A phenylalanine that follows a pair of prolines on a loop is the landmark of this site on CTP pyrophosphohydrolase from Alphaproteobacteria. The binder set against it is a helical minibinder of 65 residues.

Target sequence: MSRFYPEAPRASVSVLCHRDGRALLVKRGRPPFKDHWSLPGGVIELGETLQEAAARELLEETGVTAAISEPVETFDSIQRDDDGRVVTHFILTVFCGPYLSGTAVAADDAAALDWVGLEDLDGLLTTPGTPDRIRRHLAIPSAKQPDL

Starting binder: MSDEEIKRRIERILNDLGAYAAFEGEDDFFEMLNRVLGIDPGDEEEVERVKRLYYEVMEEMAARQ

Predicted structure:
């Protein structure tokens, strides 16, 4: 039968992997938002921690590893039909971490990938909320380590 | 529903989905969309109408970026 109207929420993750002030983005290969740039990510597998899923999805989609330590956001996406029944429910957790290793190569599901600087975000076709999310987590100068 | 009302609802759904939602391909996403919009999945004319309107919304959203 349909995989809609689930018995439980689905957990998913995405990763803001950064290097030299740039974020690693993937170009979506299929709807929704085909040809839009977004953060790599996906659904967790049973038995994974969120951090493990984040690392796995990043590696699978891009070939890259990152120091994934802290979640920076968690939010819901809930879609209901006209009768108020839940058609889909995702809980999405975003991680942020610096690049560690690997040469970025787009996976089959991603049409392309790129290291995008903050100043270049406005020139990209992105999924809703992606530029603001990147700016919230990368735009702050190293306030913890000011270069006095 | 009018085309304009359907497109408005599609845009709200897309903005709620945000940066990532896990679908197993194009058909899976459009099936979700039809169920949320109350479109009978067996009504091929309405299913194609929704798909066309989705792509119109995508073009309009892209033009605003």

That phenylalanine, target F33, meets binder helices 1 and 4. Helix 2 lies against the target strands carrying V43, F90 and L92, while helix 3 reaches target R3, F4 and Y5. Every structure and binding outcome here is computed, and none has been measured. Each round mutates the incumbent, the best design so far, and mutations carry forward only if the variant outranks it.

Round 1 makes L14F and D16V in helix 1, where L14 rests on target F33 and D16 hydrogen-bonds to target S77 and Q79. Under this variant, interaction with the target is predicted to be disfavoured, and the start remains the incumbent. F14 still meets target F33, and V16 makes only a backbone hydrogen bond to target S77. Binder A22 and F29 lose their contacts with target V43 and P31. A bulkier ring or a β-branched residue in the helix may disturb the fit, but their effects cannot be separated.

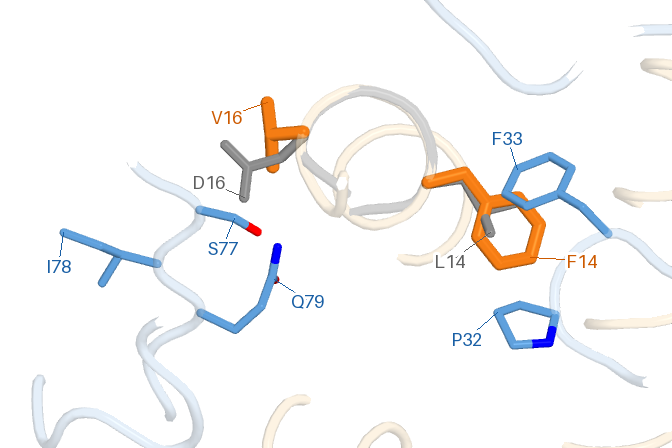
D16V and L14F near target F33, S77 and Q79, with old side chains in gray, new ones in orange and target residues in blue. Throughout, dashed lines are the polar contacts of just the one model drawn; the discussion ignores those that don't recur across predictions.

Round 2 pairs I13L in helix 1 with Y54F in helix 4. I13 touches target Q79, and Y54 hydrogen-bonds to the backbone of target F33. Per the model, the pair probably impairs recognition, so it is dropped. L13 keeps its neighbour, F54 lies against target P32, and binder D16 trades its side-chain hydrogen bonds for a backbone one. Losing the hydroxyl that ties helix 4 to the target loop is a plausible cost, though I13L may contribute.

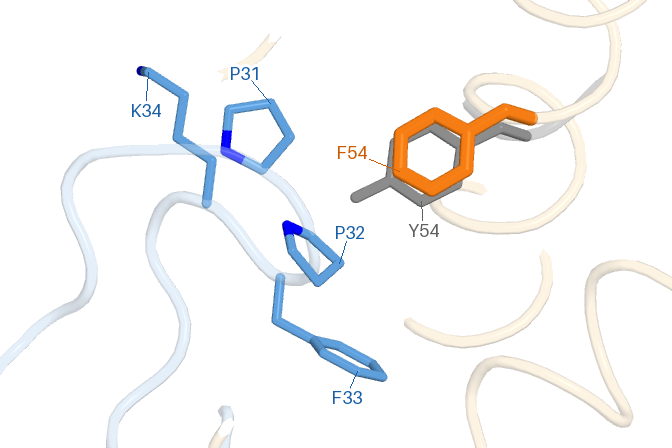
Y54F beside target P31, P32, F33 and K34.

Round 3 tries D28E in helix 3, where the aspartate forms a salt bridge with target R3. If this mutation is made, predicted binding is comparable, and the incumbent stays. E28 preserves the bridge and also reaches target F4, so the extra methylene seems to fit without adding much.

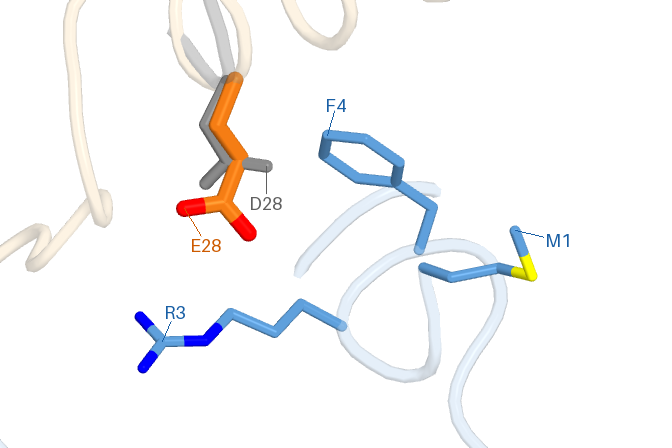
D28E with target M1, R3 and F4.

Round 4 combines L14H with Y20D in helix 2. L14 sits on target F33, and Y20 on target L92. Together they are expected to lower affinity, and neither is kept. H14 contacts target F33 and P128, while D20 touches target F33 and forms a salt bridge with target R28. Binder L17 gains contacts with target F33, S77 and Q79 as binder I13 and D16 lose theirs. The new charge pair may not repay the cost of putting polar groups into hydrophobic surroundings.

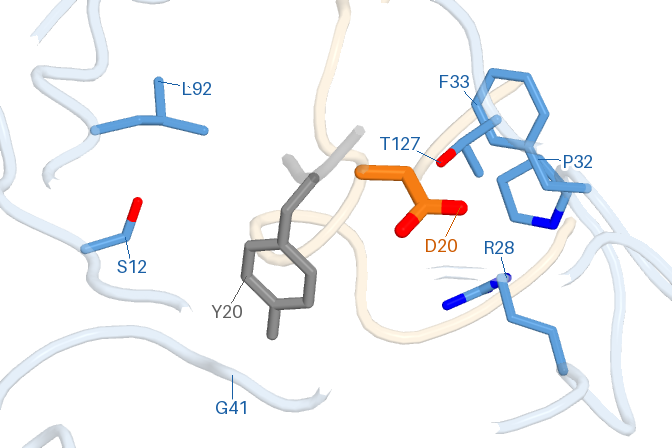
Y20D among target R28, F33 and L92.

Round 5 joins I13L to A62P in helix 4. I13 lies against target Q79, and A62 against target L125. The modelled interaction is disfavoured under this variant, which is set aside. L13 holds its contact, but P62 has no stable partner, binder Q65 leaves target L125, and binder D16 loses its hydrogen bonds. Proline probably distorts the end of the helix, although I13L, now present in two poorer pairs, cannot be cleared.

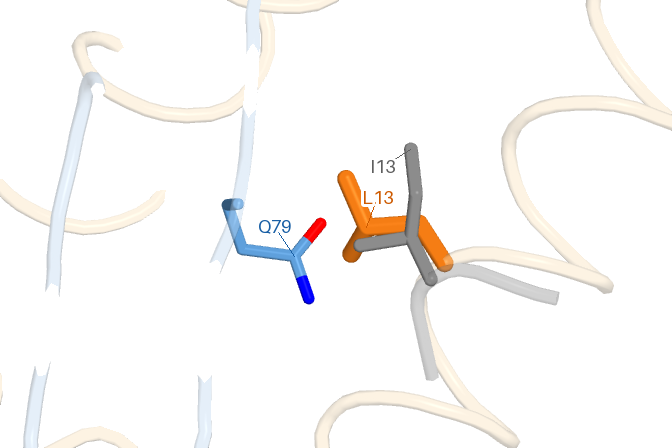
I13L next to target Q79.

Round 6 makes A62I alone, again replacing the alanine on target L125. Per the model, recognition probably stays intact, and the incumbent is unchanged. I62 spans target H36 and L125, suggesting room for a larger side chain. Binder D16 loses its hydrogen bonds here too, so their loss is a weak explanation for the earlier setbacks.

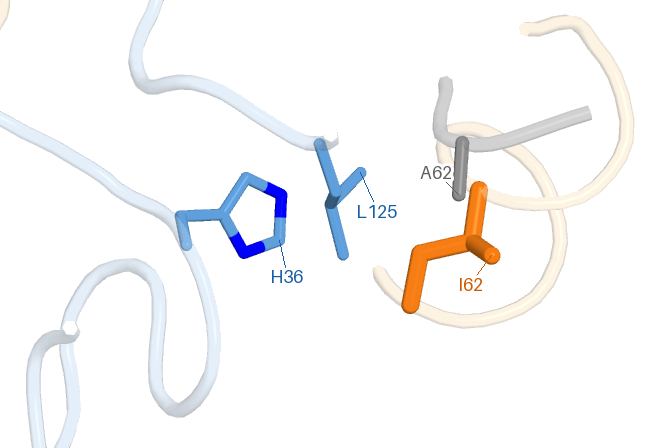
A62I with target H36 and L125.

Round 7 couples F23V in helix 2 with D28E. F23 touches target P32, and D28 pairs with target R3. If both are made, binding is predicted to be poorer, so the incumbent stands. V23 still meets target P32, and E28 behaves as before. Binder F29 loses target P31, binder M32 gains target V87, and binder D16 again gives up its hydrogen bonds. Since D28E alone is neutral, F23V is the likely cause, perhaps because valine fills less space and suits a helix less well.

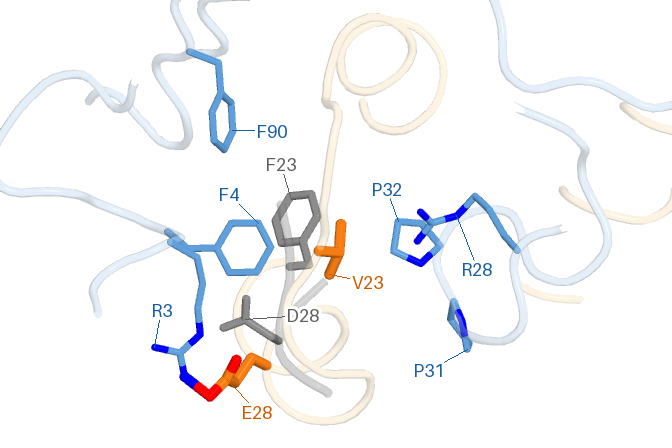
F23V and D28E with target R3, F4, P32 and F90.

Round 8 makes E24M in the loop after helix 2, where the glutamate only grazes target R3 and R30. E24M in the binder is expected to raise affinity, and this variant becomes the incumbent. M24 lies on target F90 and makes a backbone hydrogen bond to target R28. Helix 2 resettles: binder Y20 gains target F90, binder A21 gains target F33, and binder A22 exchanges target V43 for a backbone bond to target R28. Some packing on the target's P31 and P32 is lost. A flexible, nonpolar side chain probably suits the aromatic surface better than a carboxylate does.

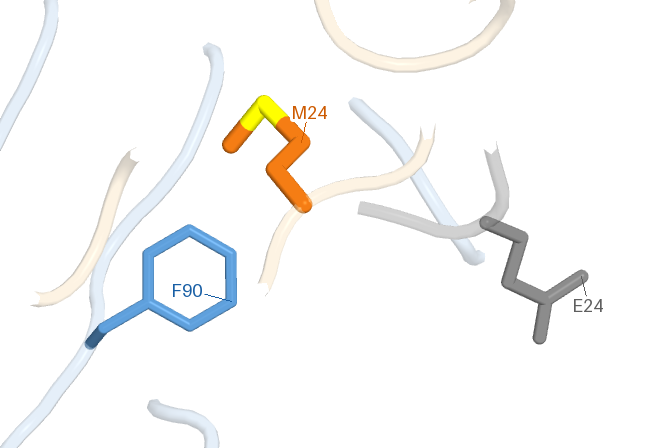
E24M and target F90, with the old binder laid onto the new pose.

Round 9 tries G18H and M32L. G18, in the loop after helix 1, skims target F33, T127 and P128, while M32 in helix 3 contacts target F4 and Q79. Under this variant, the predicted interaction is essentially unaffected, and neither mutation is retained. H18 finds target F75, L32 adds target V87, and helix 1 gains backbone hydrogen bonds, but binder M24 leaves target F90. The gains and the loss may cancel.

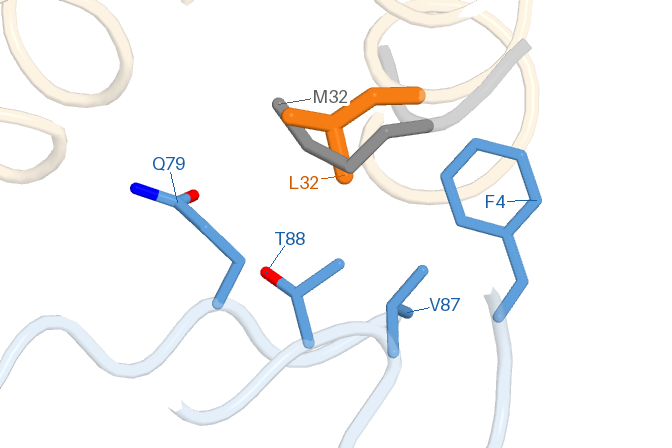
M32L among target F4, Q79, V87 and T88.

Round 10 makes E26M in helix 3, where the glutamate leans on target P31. The model suggests that recognition remains about the same, so E26 stays. M26 touches the same proline, while binder A62 slips off target L125. The proline contact probably needs only the aliphatic stem that both side chains offer.

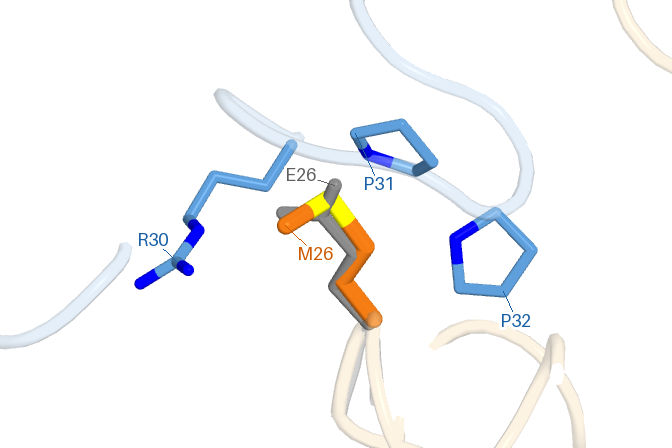
E26M beside target R30, P31 and P32.

Round 11 makes D28N at the salt bridge to target R3. With this mutation, computed binding is comparable, and the incumbent holds. N28 stays against the arginine without a charge pair, and binder Y20 loses target L92. The bridge appears to be worth little, as is common for ion pairs open to water.

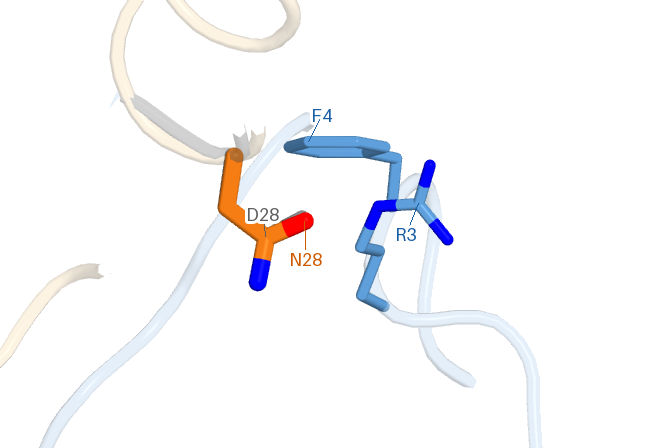
D28N with target R3 and F4.

Round 12 reverses a charge in helix 3 with E31R, where the glutamate rests on target F4. The mutation is expected to leave affinity intact and is not carried forward. R31 rests on the same ring, which suggests a contact indifferent to the charge at its tip.

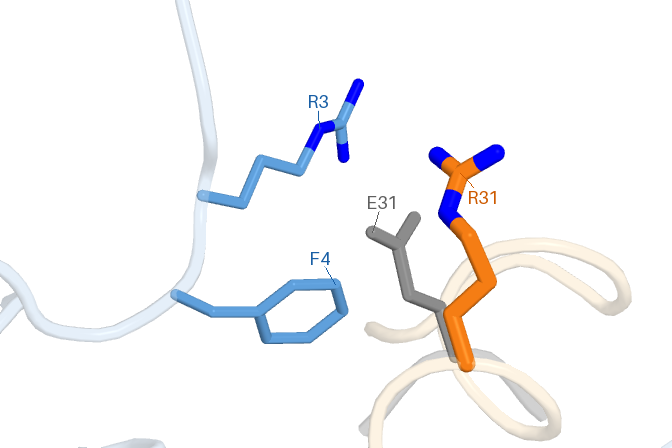
E31R near target R3 and F4.

Round 13 pairs G18H with A21D in helix 2. G18 brushes target F33, T127 and P128, and A21 sits against target P32 and F33. Under this variant, interaction is predicted to be much the same, leaving the incumbent in place. The binder shifts, with H18 on target F75 and D21 hydrogen-bonded to target S38. Binder F23 gains target F90, while binder Y20 loses target F90 and L92. The new pose seems to trade one set of contacts for another of similar worth.

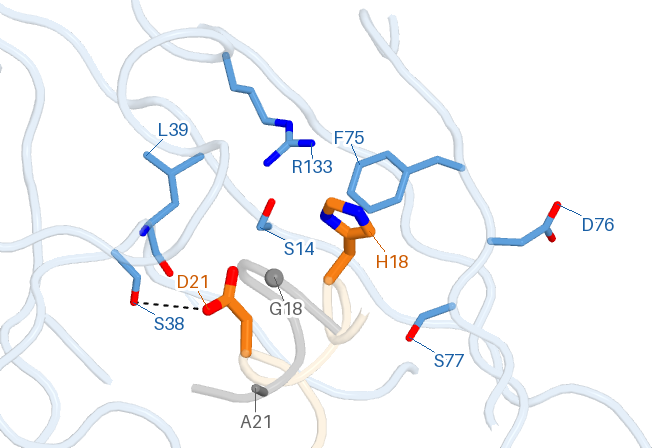
A21D and G18H near target S38, L39 and F75, with the old binder laid onto the new pose.

Round 14 makes R35Y in helix 3 and M58V in helix 4. R35 lies across target F4, Y5 and V87, and M58 touches target F33. Per the model, the pair probably enhances recognition, and both join E24M in the incumbent. Y35 has the same partners as the arginine, whereas V58 only brushes target H36. An aromatic ring plausibly matches the patch around target F4 better, but the contacts alone do not explain the gain, and neither mutation is tested separately.

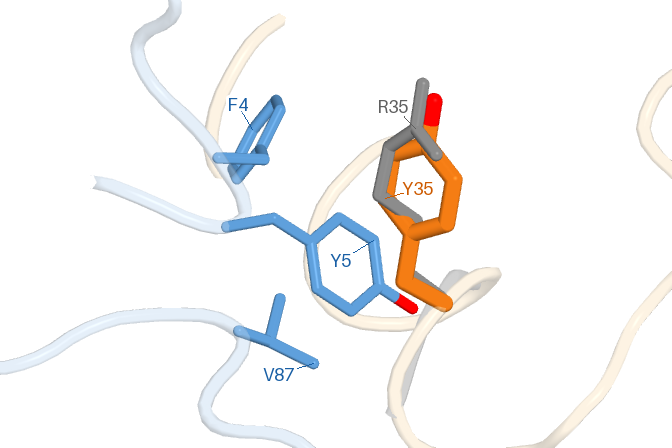
R35Y against target F4, Y5 and V87.

Round 15 combines L37R in helix 3 with Q65Y at the C-terminus. L37 scarcely reaches target D82, while Q65 rests on target L125 and hydrogen-bonds to target T126. If both are made, binding is predicted to be far poorer, and they are discarded. R37 remains marginal, and Y65 keeps the packing without the hydrogen bond. Binder M24 loses target F90 as binder M32 gains target T88. These changes hardly explain so large a drop; arginine may also upset the binder's own packing.

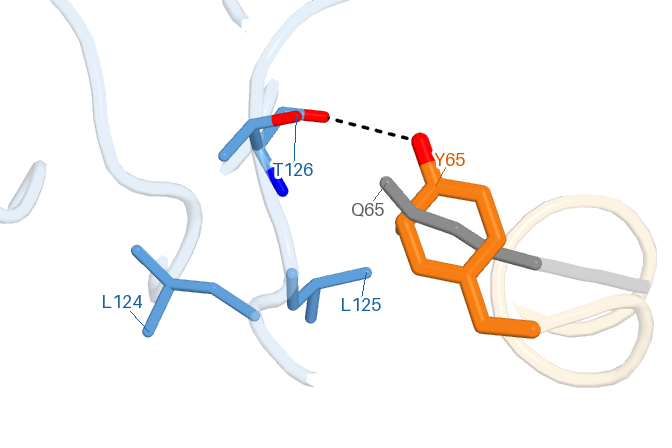
Q65Y beside target L124, L125 and T126.

Round 16 makes A19N in helix 2, where the alanine lies at the fringe of target L92, T127, P128 and R133. Affinity is expected to stay level, so A19 remains. N19 only skims target L92 and P128, and binder F23 loses target L92. The amide apparently finds no partner.

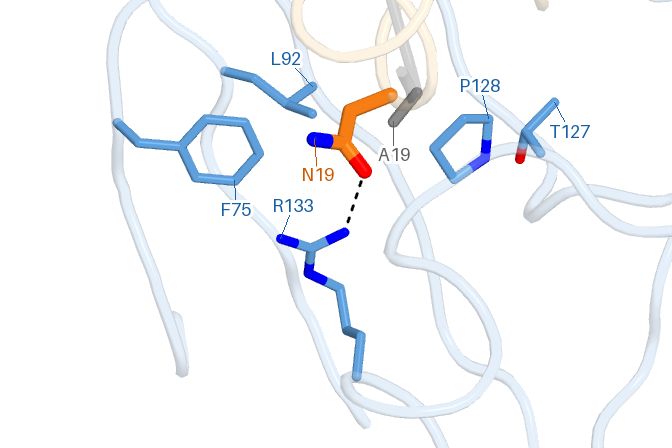
A19N among target F75, L92, P128 and R133.

Round 17 tries D16T and G25F. D16 hydrogen-bonds to target S77 and Q79, and G25, in the loop before helix 3, grazes target P31 and P32. The modelled interaction is unaffected under this variant, and the incumbent stays. T16 touches target Q79 and makes a backbone bond to target S77, while F25 hardly meets target P31. Binder I13 gains a backbone bond to target Q79, and binder M24 moves from target F90 to P32. Backbone bonding along this target strand may stand in for the aspartate.

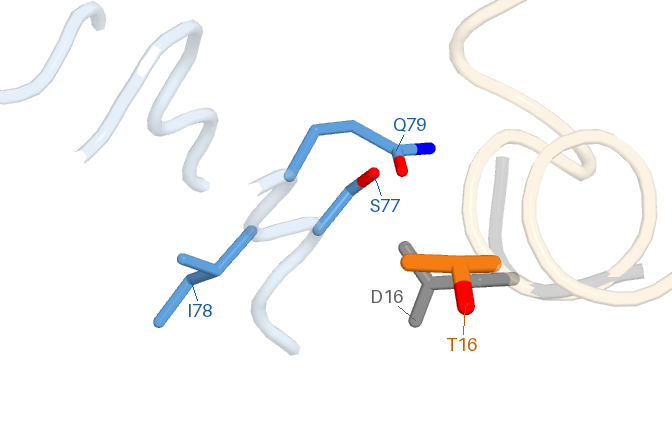
D16T alongside target S77, I78 and Q79.

Round 18 makes Y20P and D28F. By now Y20 contacts target F75, S77, F90, I91 and L92 and hydrogen-bonds to the target backbone there, while D28 pairs with target R3. Per the model, these mutations probably enhance recognition, and the variant becomes the incumbent. P20 sits on target S77, F90 and L92, and F28 spreads over target R3, F4, T88 and F90. Binder D16 loses its hydrogen bonds, but binder I13 and L17 make backbone bonds to target Q79 and S77, and binder A19 reaches target F75. The new ring may cover hydrophobic surface that aspartate, glutamate and asparagine cannot, and proline may suit the first turn of helix 2. The credit belongs to the pair.

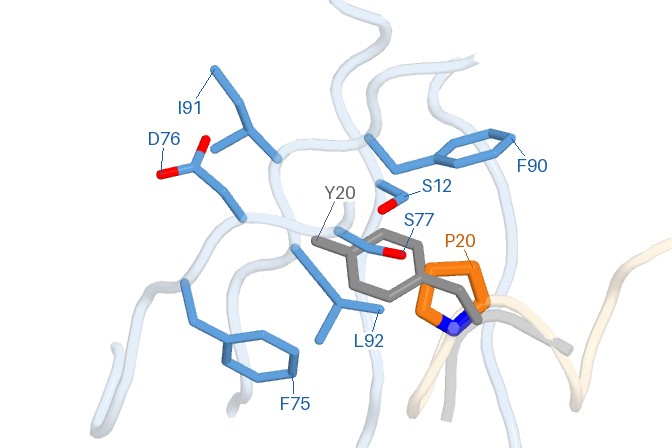
Y20P among target F75, S77, F90 and L92.

The best design overall carries Y20P, E24M, D28F, R35Y and M58V. It is predicted to bind far better than the start, and its interface is modelled with confidence.

Final binder: MSDEEIKRRIERILNDLGAPAAFMGEDFFFEMLNYVLGIDPGDEEEVERVKRLYYEVVEEMAARQ

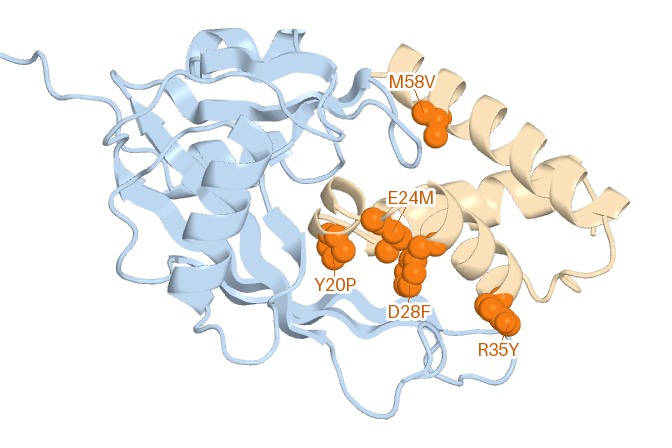
The whole final complex, with the target in pale blue, the binder in pale orange and side chains that differ from the start as orange spheres.

For this target, the predictions favour a hydrophobic centre over target F90 and L92, formed by binder P20, a large aromatic at 23, methionine at 24 and phenylalanine at 28. Binder M32 and an aromatic at 35 extend that cover to the patch around target F4. Of the retained mutations, only E24M shows its benefit alone. Around the centre, the favoured design makes backbone hydrogen bonds to target R28, S77 and Q79, holds target F33 with binder L14 and the Y54 hydroxyl, and meets target L125 and T126 with binder Q65.

Binder positions 26 and 31 tolerate the charge changes tried, and the salt bridge at 28 appears dispensable. The predictions argue most directly against shrinking binder F23 to valine. With less certainty, because the mutations come in pairs, they also discourage leucine at 13, rings at 14, valine at 16, aspartate at 20, removing the hydroxyl at 54 and proline at 62. The combination they disfavour most strongly is L37R with Q65Y.